# Nanobody mutations against a Sutterella Trm112 family protein

A phenylalanine at the very end of the target chain marks this site on a Trm112 family protein from Sutterella, alongside a largely hydrophobic patch of loops and strands.

Target sequence: MTQRIPDFLVCPVCKGKLIAGKSEAAASPEELLCPACALAFPIQDGIPMMLAQDARKLSDEEAAKVKLEAERLSGKAPRPGQF

Starting nanobody: QVQLVESGGGPVEAGGSLRLSCAASGRTDSIYVMAWFRQAPGKEREFLSVLMSFLTTASIADSVKGRFTMSRDPAKITVYLQMNGLKPEDTAVYYCAANAFVLLSHIRGVNGYDDWGQGTQVTVSS

Folding the sequences together gives this model.
Amino acid sequence: MTQRIPDFLVCPVCKGKLIAGKSEAAASPEELLCPACALAFPIQDGIPMMLAQDARKLSDEEAAKVKLEAERLSGKAPRPGQF
Amino acid sequence: QVQLVESGGGPVEAGGSLRLSCAASGRTDSIYVMAWFRQAPGKEREFLSVLMSFLTTASIADSVKGRFTMSRDPAKITVYLQMNGLKPEDTAVYYCAANAFVLLSHIRGVNGYDDWGQGTQVTVSS
């Protein structure tokens, strides 16, 4: 089930929009990704860890993929947040 | 406004199980967080679990981890609290709470939530 990220969750560094990061096998997102900063914030025990010190730096390969995905998503209207 | 209605409480013997439900209605299109709390007689309201709308994995309080789980019905705005291995100290009124947004620092606290249900009583006998 695809759920949109709540509007109150933003990159703590640039305040920009985040996109979901998950492996193909995962049932829900494992990270929140900032394309502008090339950072990944982990989701641990169901809670996003949204501090700059918790961020993982994306590799160059990851950052390129994330920017492409962000461009792909930028033309879509956001859906209301619902359970 | 959002209305939350808990159900599924009642008497149960120690070691037993119950599943609580919380159905949300009204202006539910912006609910991003739903949580379970409980309040035992003479105690403050205690955080049990929280689920964010874009996730399938809930955060569960250490005191009940391994015995309680939280889930949701993808077809409705409904969350569940499955309680196994119940003990007399689990006797409490159980509350559902919700919010349109929340400071992550308040997500486990009563002050993180604006909308609350009426509560459902769980009584665990020995």
């Amino acid at each position: 089930m695809t759920q949109r990220i709540p509007d109150f969750l933003v990159c703590p560094v640039c305040k920009g929009k985040l996109i979901a990061g998950k492996s193909e096998a995962a049932a829900s997102p494992e990270e929140l990704l900032c394309p502008a900063c090339a950072l990944a914030f982990p989701i641990q025990d169901g809670i996003p860890m949204m501090l700059a010190q918790d961020a993982r730096k994306l590799s160059d390969e990851e950052a390129a993929k994330v920017k492409l995905e962000a461009e792909r998503l930028s033309g879509k209207a956001p859906r209301p947040g619902q359970f | 406004q959002v209305q939350l209605v808990e159900s599924g409480g009642g008497p149960v013997e120690a070691g037993g199980s119950l599943r609580l439900s919380c159905a949300a209605s009204g202006r539910t299109d912006s609910i991003y967080v739903m949580a379970w709390f409980r309040q035992a007689p003479g105690k403050e309201r205690e955080f049990l679990s929280v689920l964010m709308s874009f996730l399938t994995t809930a955060s569960i309080a250490d005191s009940v981890k391994g015995r309680f789980t939280m889930s949701r019905d993808p077809a409705k705005i409904t969350v569940y609290l499955q309680m196994n291995g119940l003990k007399p100290e689990d006797t409490a009124v159980y509350y559902c709470a919700a919010n349109a947004f929340v400071l992550l620092s308040h997500i486990r606290g009563v002050n993180g939530y604006d909308d609350w249900g009426q509560g459902t009583q769980v009584t665990v006998s020995s």

All structures and effects on binding are computed, not measured. Numbering is sequential along each chain and follows no antibody scheme. Each design is built on and compared with the parent, the best design so far. Mutated residues belong to the nanobody, and the residues they contact belong to the target.

## Asp29→Asn + Leu55→Val

Asp29 in CDR1 forms a backbone hydrogen bond with Gly81, and Leu55 in CDR2 rests against Pro29, Ile43 and Gly46. Predicted binding is essentially unchanged, so the parent stays. Asn29 only grazes the target, while Val55 keeps Ile43 and Gly46, suggesting that a smaller hydrophobic side chain suffices.

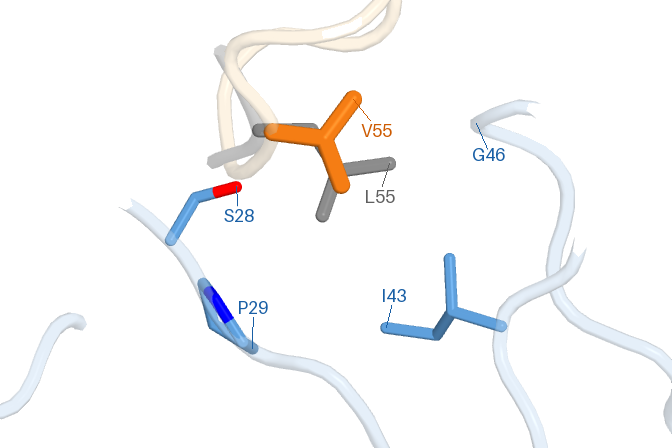
Leu55→Val near target Ser28, Pro29, Ile43 and Gly46, with the old side chain gray, the new one orange and the target blue. Dashes in these pictures mark polar contacts in a single prediction; the discussion ignores those that don't recur across predictions.

## Leu51→Met + Thr56→Gly

In CDR2, Leu51 contacts the terminal Phe83, and Thr56 hydrogen-bonds to Ser28 through both backbone and side chain. The pair is expected to hurt greatly. No reliable binding mode emerges; glycine may loosen the loop, though methionine could also contribute.

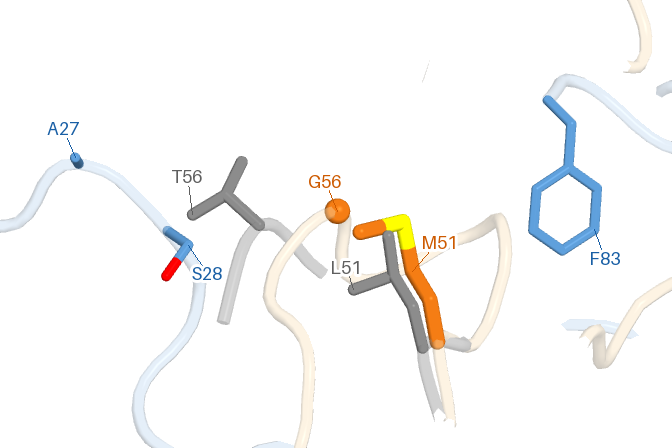
Leu51→Met + Thr56→Gly beside target Ala27, Ser28 and Phe83.

## Tyr32→Thr + Leu55→His

Tyr32 in CDR1 lies against Pro6 and hydrogen-bonds to Arg4 and the Gly81 backbone, while Leu55 covers Pro29, Ile43 and Gly46. Predicted binding is sharply reduced. The nanobody's placement becomes uncertain, perhaps because polar histidine suits that nonpolar surface poorly.

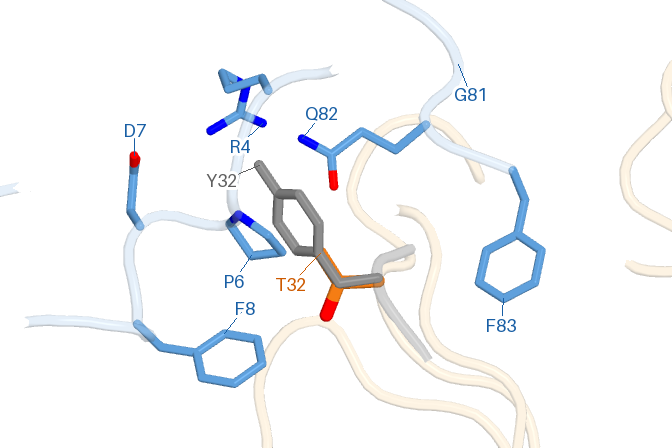
Tyr32→Thr among target Arg4, Pro6, Phe8, Gly81 and Phe83.

## Ser53→Glu + Phe101→Asn

Ser53 in CDR2 touches Phe83, and Phe101 in CDR3 touches Phe8. Predicted binding is improved, and this design becomes the parent. Glu53 retains Phe83, forms a salt bridge with Arg79 and hydrogen-bonds to the Gln82 backbone, while Asn101 still meets Phe8. Charge pairing plausibly helps, but neither mutation is tested alone.

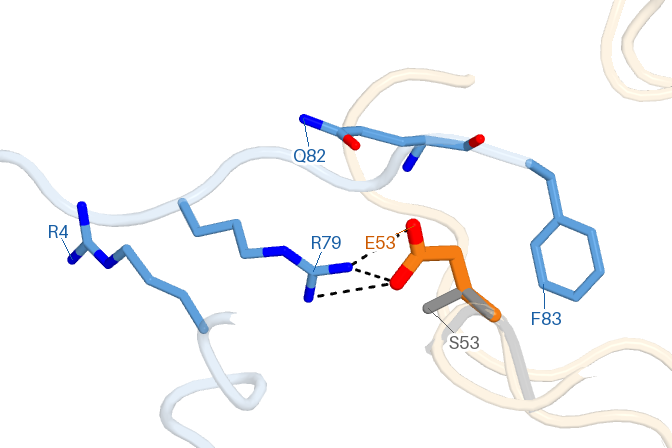
Ser53→Glu with target Arg4, Arg79, Gln82 and Phe83.

## Met52→Phe + Thr56→Tyr

Met52 in CDR2 contacts Phe8 and Pro48, and Thr56 sits against Ala27 and Ser28. These mutations are expected to help, and both carry forward. Phe52 additionally reaches Pro6 and Leu9, probably filling the hydrophobic patch more completely. Tyr56 gives up the side-chain hydrogen bond to Ser28 but keeps the backbone one.

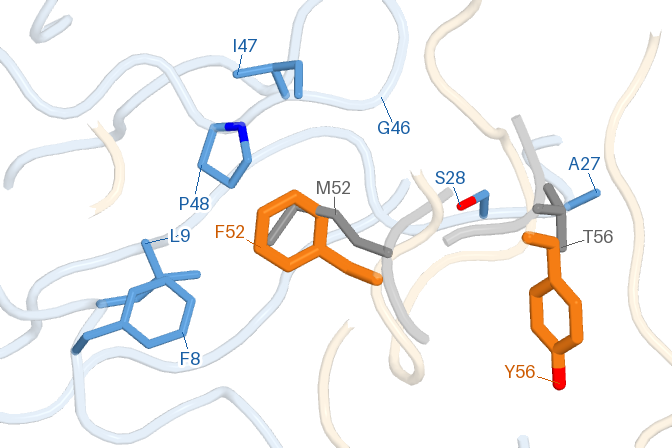
Met52→Phe + Thr56→Tyr near target Phe8, Leu9, Ser28 and Pro48.

## Tyr32→Ala + Leu51→Gln

Tyr32 now lies along Arg4, Ile5 and Pro6, while Leu51 contacts Phe83. Predicted binding is improved, making this the new parent. Ala32 meets Pro6 and Phe8, and Gln51 keeps Phe83. Nanobody Phe52, Phe54 and Tyr56 pick up target Ile47, Pro29 and Ala27, respectively, so the pair may let CDR2 settle more closely.

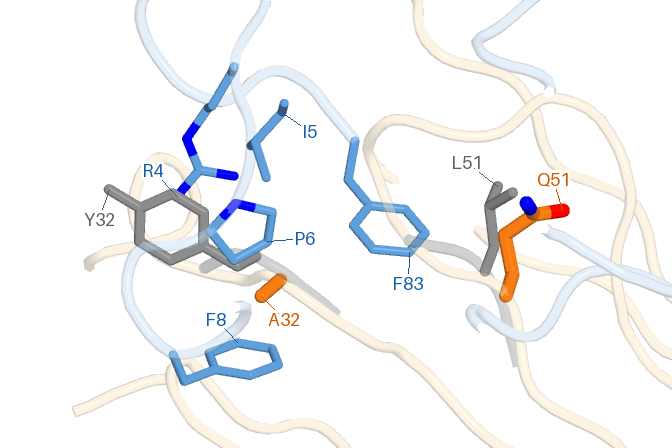
Tyr32→Ala + Leu51→Gln beside target Arg4, Ile5, Pro6, Phe8 and Phe83.

## Phe54→Thr + Val102→Pro

Phe54 in CDR2 nestles among Ile5, Pro6, Leu9, Pro29 and Leu32, and Val102 in CDR3 touches Phe8. Predicted binding is greatly reduced, with no dependable pose. Threonine is probably too small for this hydrophobic cluster, and proline may distort CDR3.

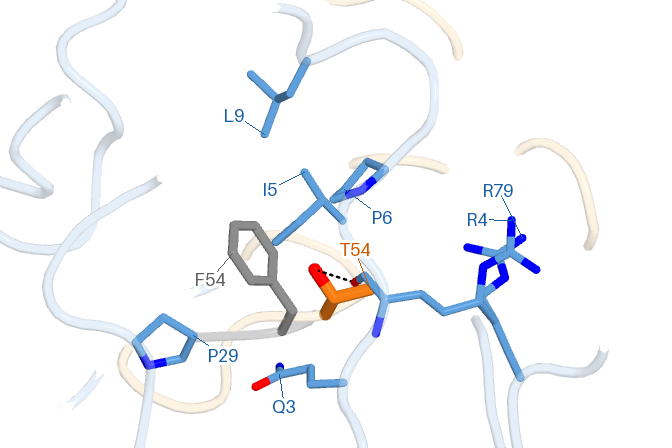
Phe54→Thr near target Ile5, Pro6, Leu9 and Pro29.

## Ile31→Tyr + Phe54→Met

Ile31 in CDR1 leans on Phe83, while Phe54 fills the cluster around Leu9. The changes are expected to hurt badly. Met54 keeps Ile5, Pro6 and Leu9 but misses Pro29 and Leu32. Tyr31 makes no consistent contact, and nanobody Met34 and Gln51 also lose Phe83, so both regions appear disturbed.

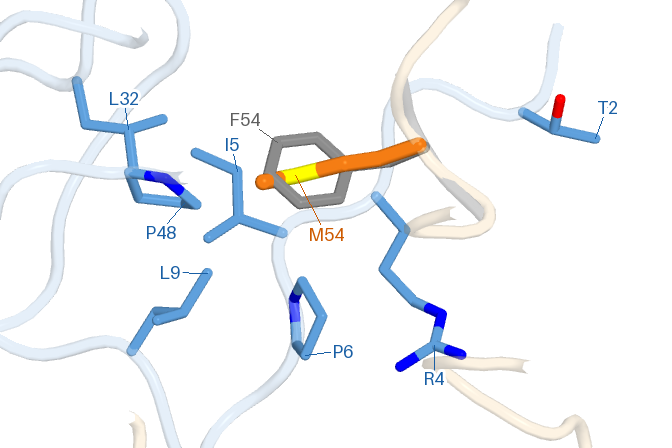
Phe54→Met with target Ile5, Pro6, Leu9 and Leu32.

## Leu55→Gln + Thr57→His

Leu55 contacts Ile43 and Gly46, and its CDR2 neighbor Thr57 only brushes Gly46. Predicted binding is much reduced, and no clear pose is found. A polar amide against Ile43 is a likely cause, though His57 may share responsibility.

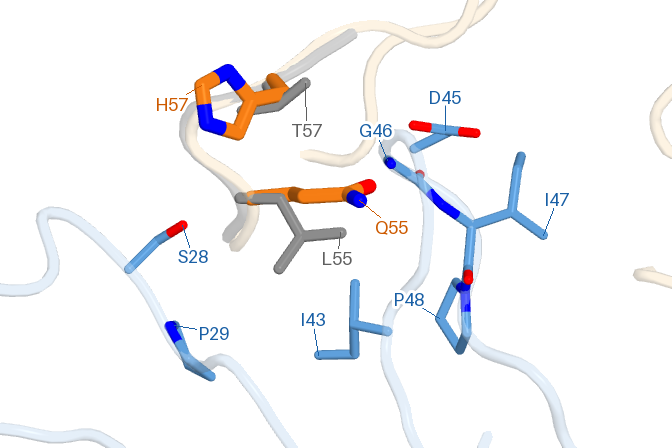
Leu55→Gln + Thr57→His overlaid on the parent's pose, near target Ile43 and Gly46.

## Val33→Trp + Arg108→Trp

Val33 in CDR1 lightly touches Phe83, as Arg108 in CDR3 does Ile47. This pair is expected to hurt severely. The complex has no well-defined arrangement; tryptophan may be too bulky, but such marginal contacts explain little.

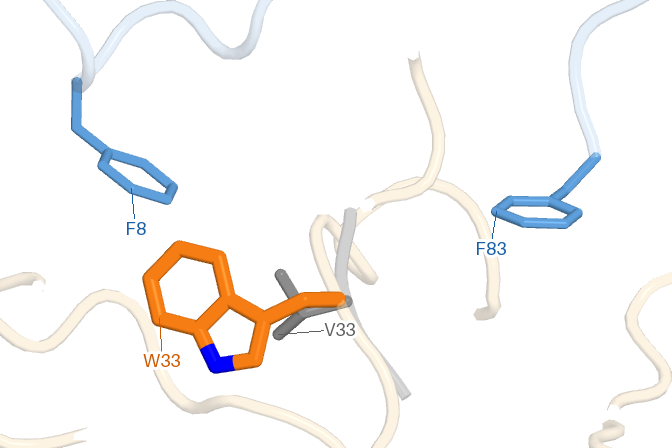
Val33→Trp beside target Phe8 and Phe83.

## Gln51→Leu + Asn101→Phe

Gln51 contacts Phe83 and Asn101 contacts Phe8; both mutations restore starting residues. Predicted binding is sharply reduced. Phe101 still meets Phe8, but nanobody Leu51, Ile31 and Met34 all lose their hold on Phe83. Residues that served at the start apparently fit less well once their surroundings have changed.

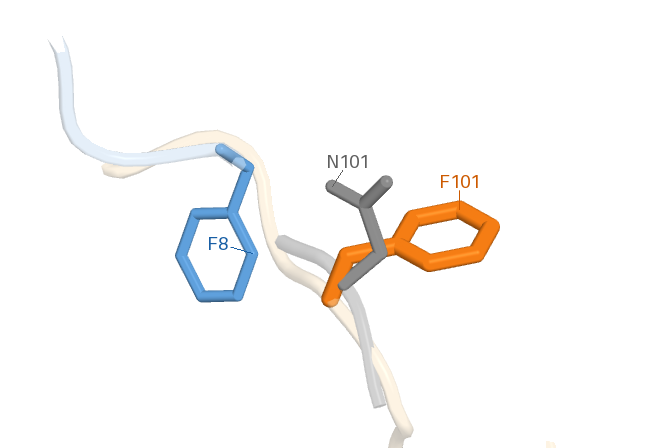
Asn101→Phe against target Phe8.

## Ser30→Lys + Phe52→Ile

Ser30 in CDR1 grazes Arg4, while Phe52 spans Phe8, Ile47 and Pro48. A large reduction in binding is predicted. Ile52 keeps only Pro48, and Lys30 finds no stable partner. The shorter, branched isoleucine probably cannot cover the patch as methionine or phenylalanine does.

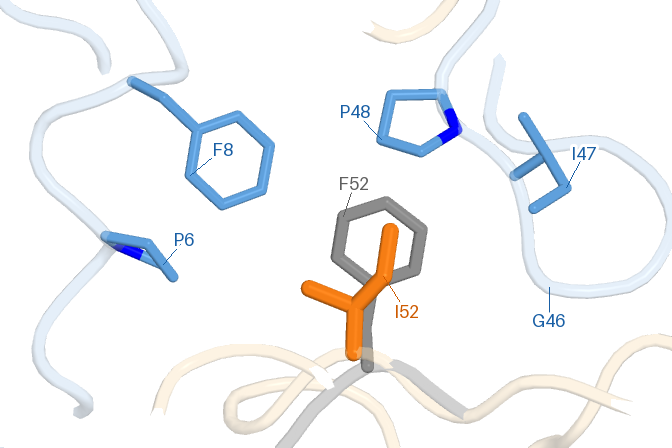
Phe52→Ile near target Phe8, Ile47 and Pro48.

## Leu55→Arg + Tyr56→Arg

Leu55 rests on Ile43 and Gly46, while Tyr56 touches Ala27 and bonds through its backbone to Ser28. The arginines are expected to hurt greatly, and no credible pose remains. Placing a charge against Ile43 is probably costly.

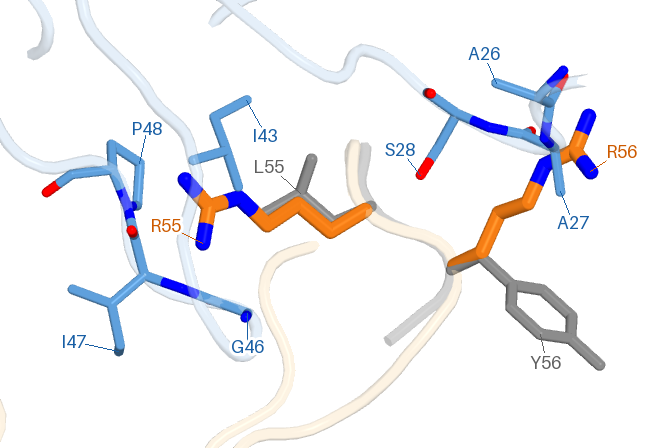
Leu55→Arg + Tyr56→Arg overlaid on the parent's pose, near target Ala27, Ser28, Ile43 and Gly46.

## Ser30→Glu + Leu55→Asn

Ser30 sits at the edge of Arg4, and Leu55 covers Ile43 and Gly46. Predicted binding is heavily reduced. Glu30 forms no lasting contact, despite the nearby positive charge. Asn55 trades hydrophobic packing for a hydrogen bond to Ser28, apparently a poor exchange.

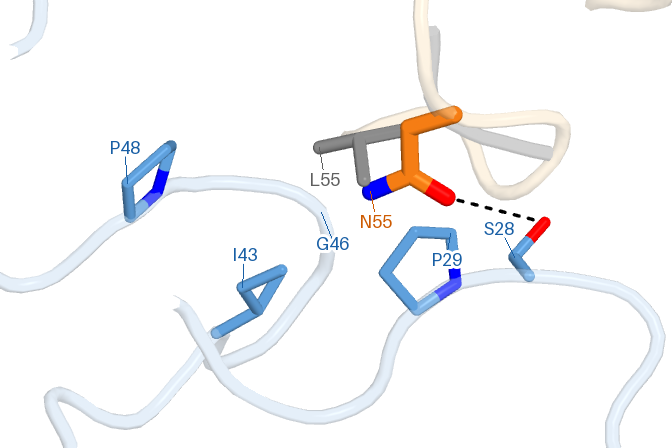
Leu55→Asn among target Ser28, Pro29, Ile43 and Gly46.

## Tyr56→Arg + Asn101→Gln

Tyr56 engages Ala27 and Ser28, and Asn101 touches Phe8. Predicted binding is about the same, and the parent is retained. Arg56 preserves the backbone bond to Ser28, and Gln101 keeps Phe8. This tolerance points to Arg55 as the main liability in the double-arginine design.

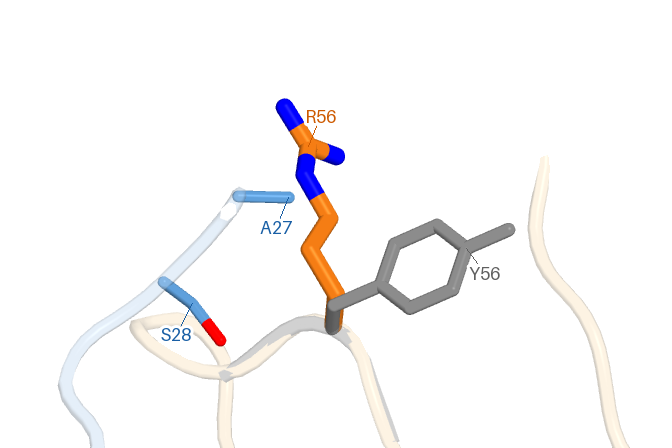
Tyr56→Arg beside target Ala27 and Ser28.

## Ser59→Arg + Arg108→Ile

Ser59 in CDR2 contacts Ile47 and hydrogen-bonds to the Asp45 backbone, while Arg108 skims Ile47. Predicted binding is effectively unchanged, so neither mutation is kept. Ile108 has no consistent contact. Arg59 and nanobody Lys65 both gain salt bridges with Asp45, which may be too exposed to water to add much.

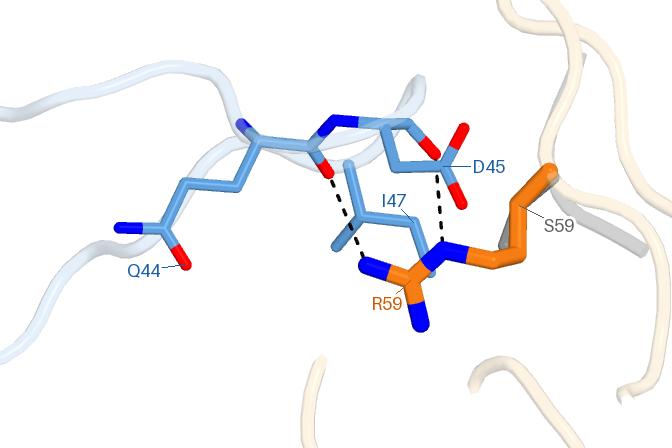
Ser59→Arg with target Gln44, Asp45 and Ile47.

## Leu55→Asp + Tyr56→Pro

Leu55 lies on Ile43 and Gly46, next to the backbone bond between Tyr56 and Ser28. The pair is expected to hurt badly, leaving no trustworthy pose. Aspartate brings charge to a nonpolar surface, while proline restricts the backbone and lacks an amide hydrogen; either could be responsible.

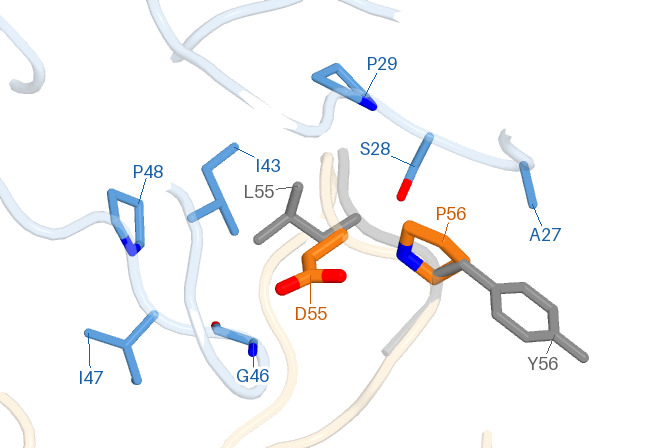
Leu55→Asp + Tyr56→Pro overlaid on the parent's pose, near target Ala27, Ser28, Ile43 and Gly46.

## The best design

The best design carries Tyr32→Ala + Leu51→Gln + Met52→Phe + Ser53→Glu + Thr56→Tyr + Phe101→Asn. Its interface is modelled with confidence, and its predicted binding is greatly improved over the start.

Final nanobody: QVQLVESGGGPVEAGGSLRLSCAASGRTDSIAVMAWFRQAPGKEREFLSVQFEFLYTASIADSVKGRFTMSRDPAKITVYLQMNGLKPEDTAVYYCAANANVLLSHIRGVNGYDDWGQGTQVTVSS

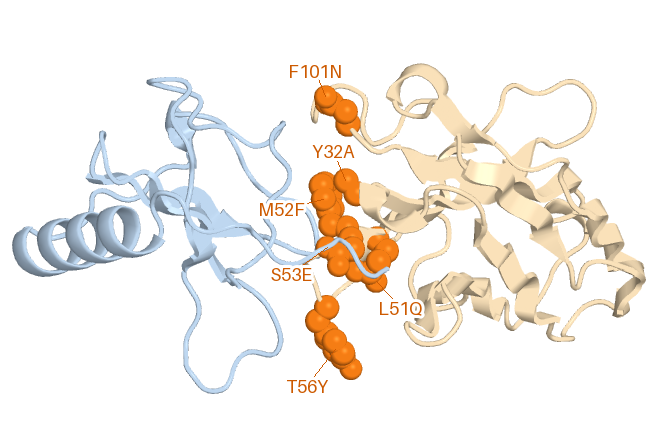
The final complex, with the target pale blue, the nanobody pale orange and side chains that differ from the start as orange spheres.

## What this target wants from a binder

Mutations came in pairs, so preferences at single positions are inferences. The predictions favor an interface centered on CDR2. Aromatic Phe52 covers target Phe8, Ile47 and Pro48, Phe54 fills the cluster around target Leu9, and leucine or valine at position 55 suits target Ile43. Acidic Glu53 pairs with target Arg4 and Arg79. Position 56 accepts threonine, tyrosine or arginine, each keeping the backbone bond to target Ser28.

The target's Phe83 is best kept surrounded by nanobody Ile31, Met34 and Gln51, together with framework Arg72 and Val79. Small Ala32 and CDR3's Asn101 and Val102 meet target Phe8, while Leu104 adds hydrophobic contact with target Leu9, Pro48 and Met50.

The predictions argue against polar or charged side chains at nanobody position 55, threonine or methionine at 54, isoleucine at 52, and glycine or proline at 56. They also disfavor, less certainly, charge at 30 and large aromatics at 31 or 33. Extra salt bridges to target Asp45 bring no evident predicted gain.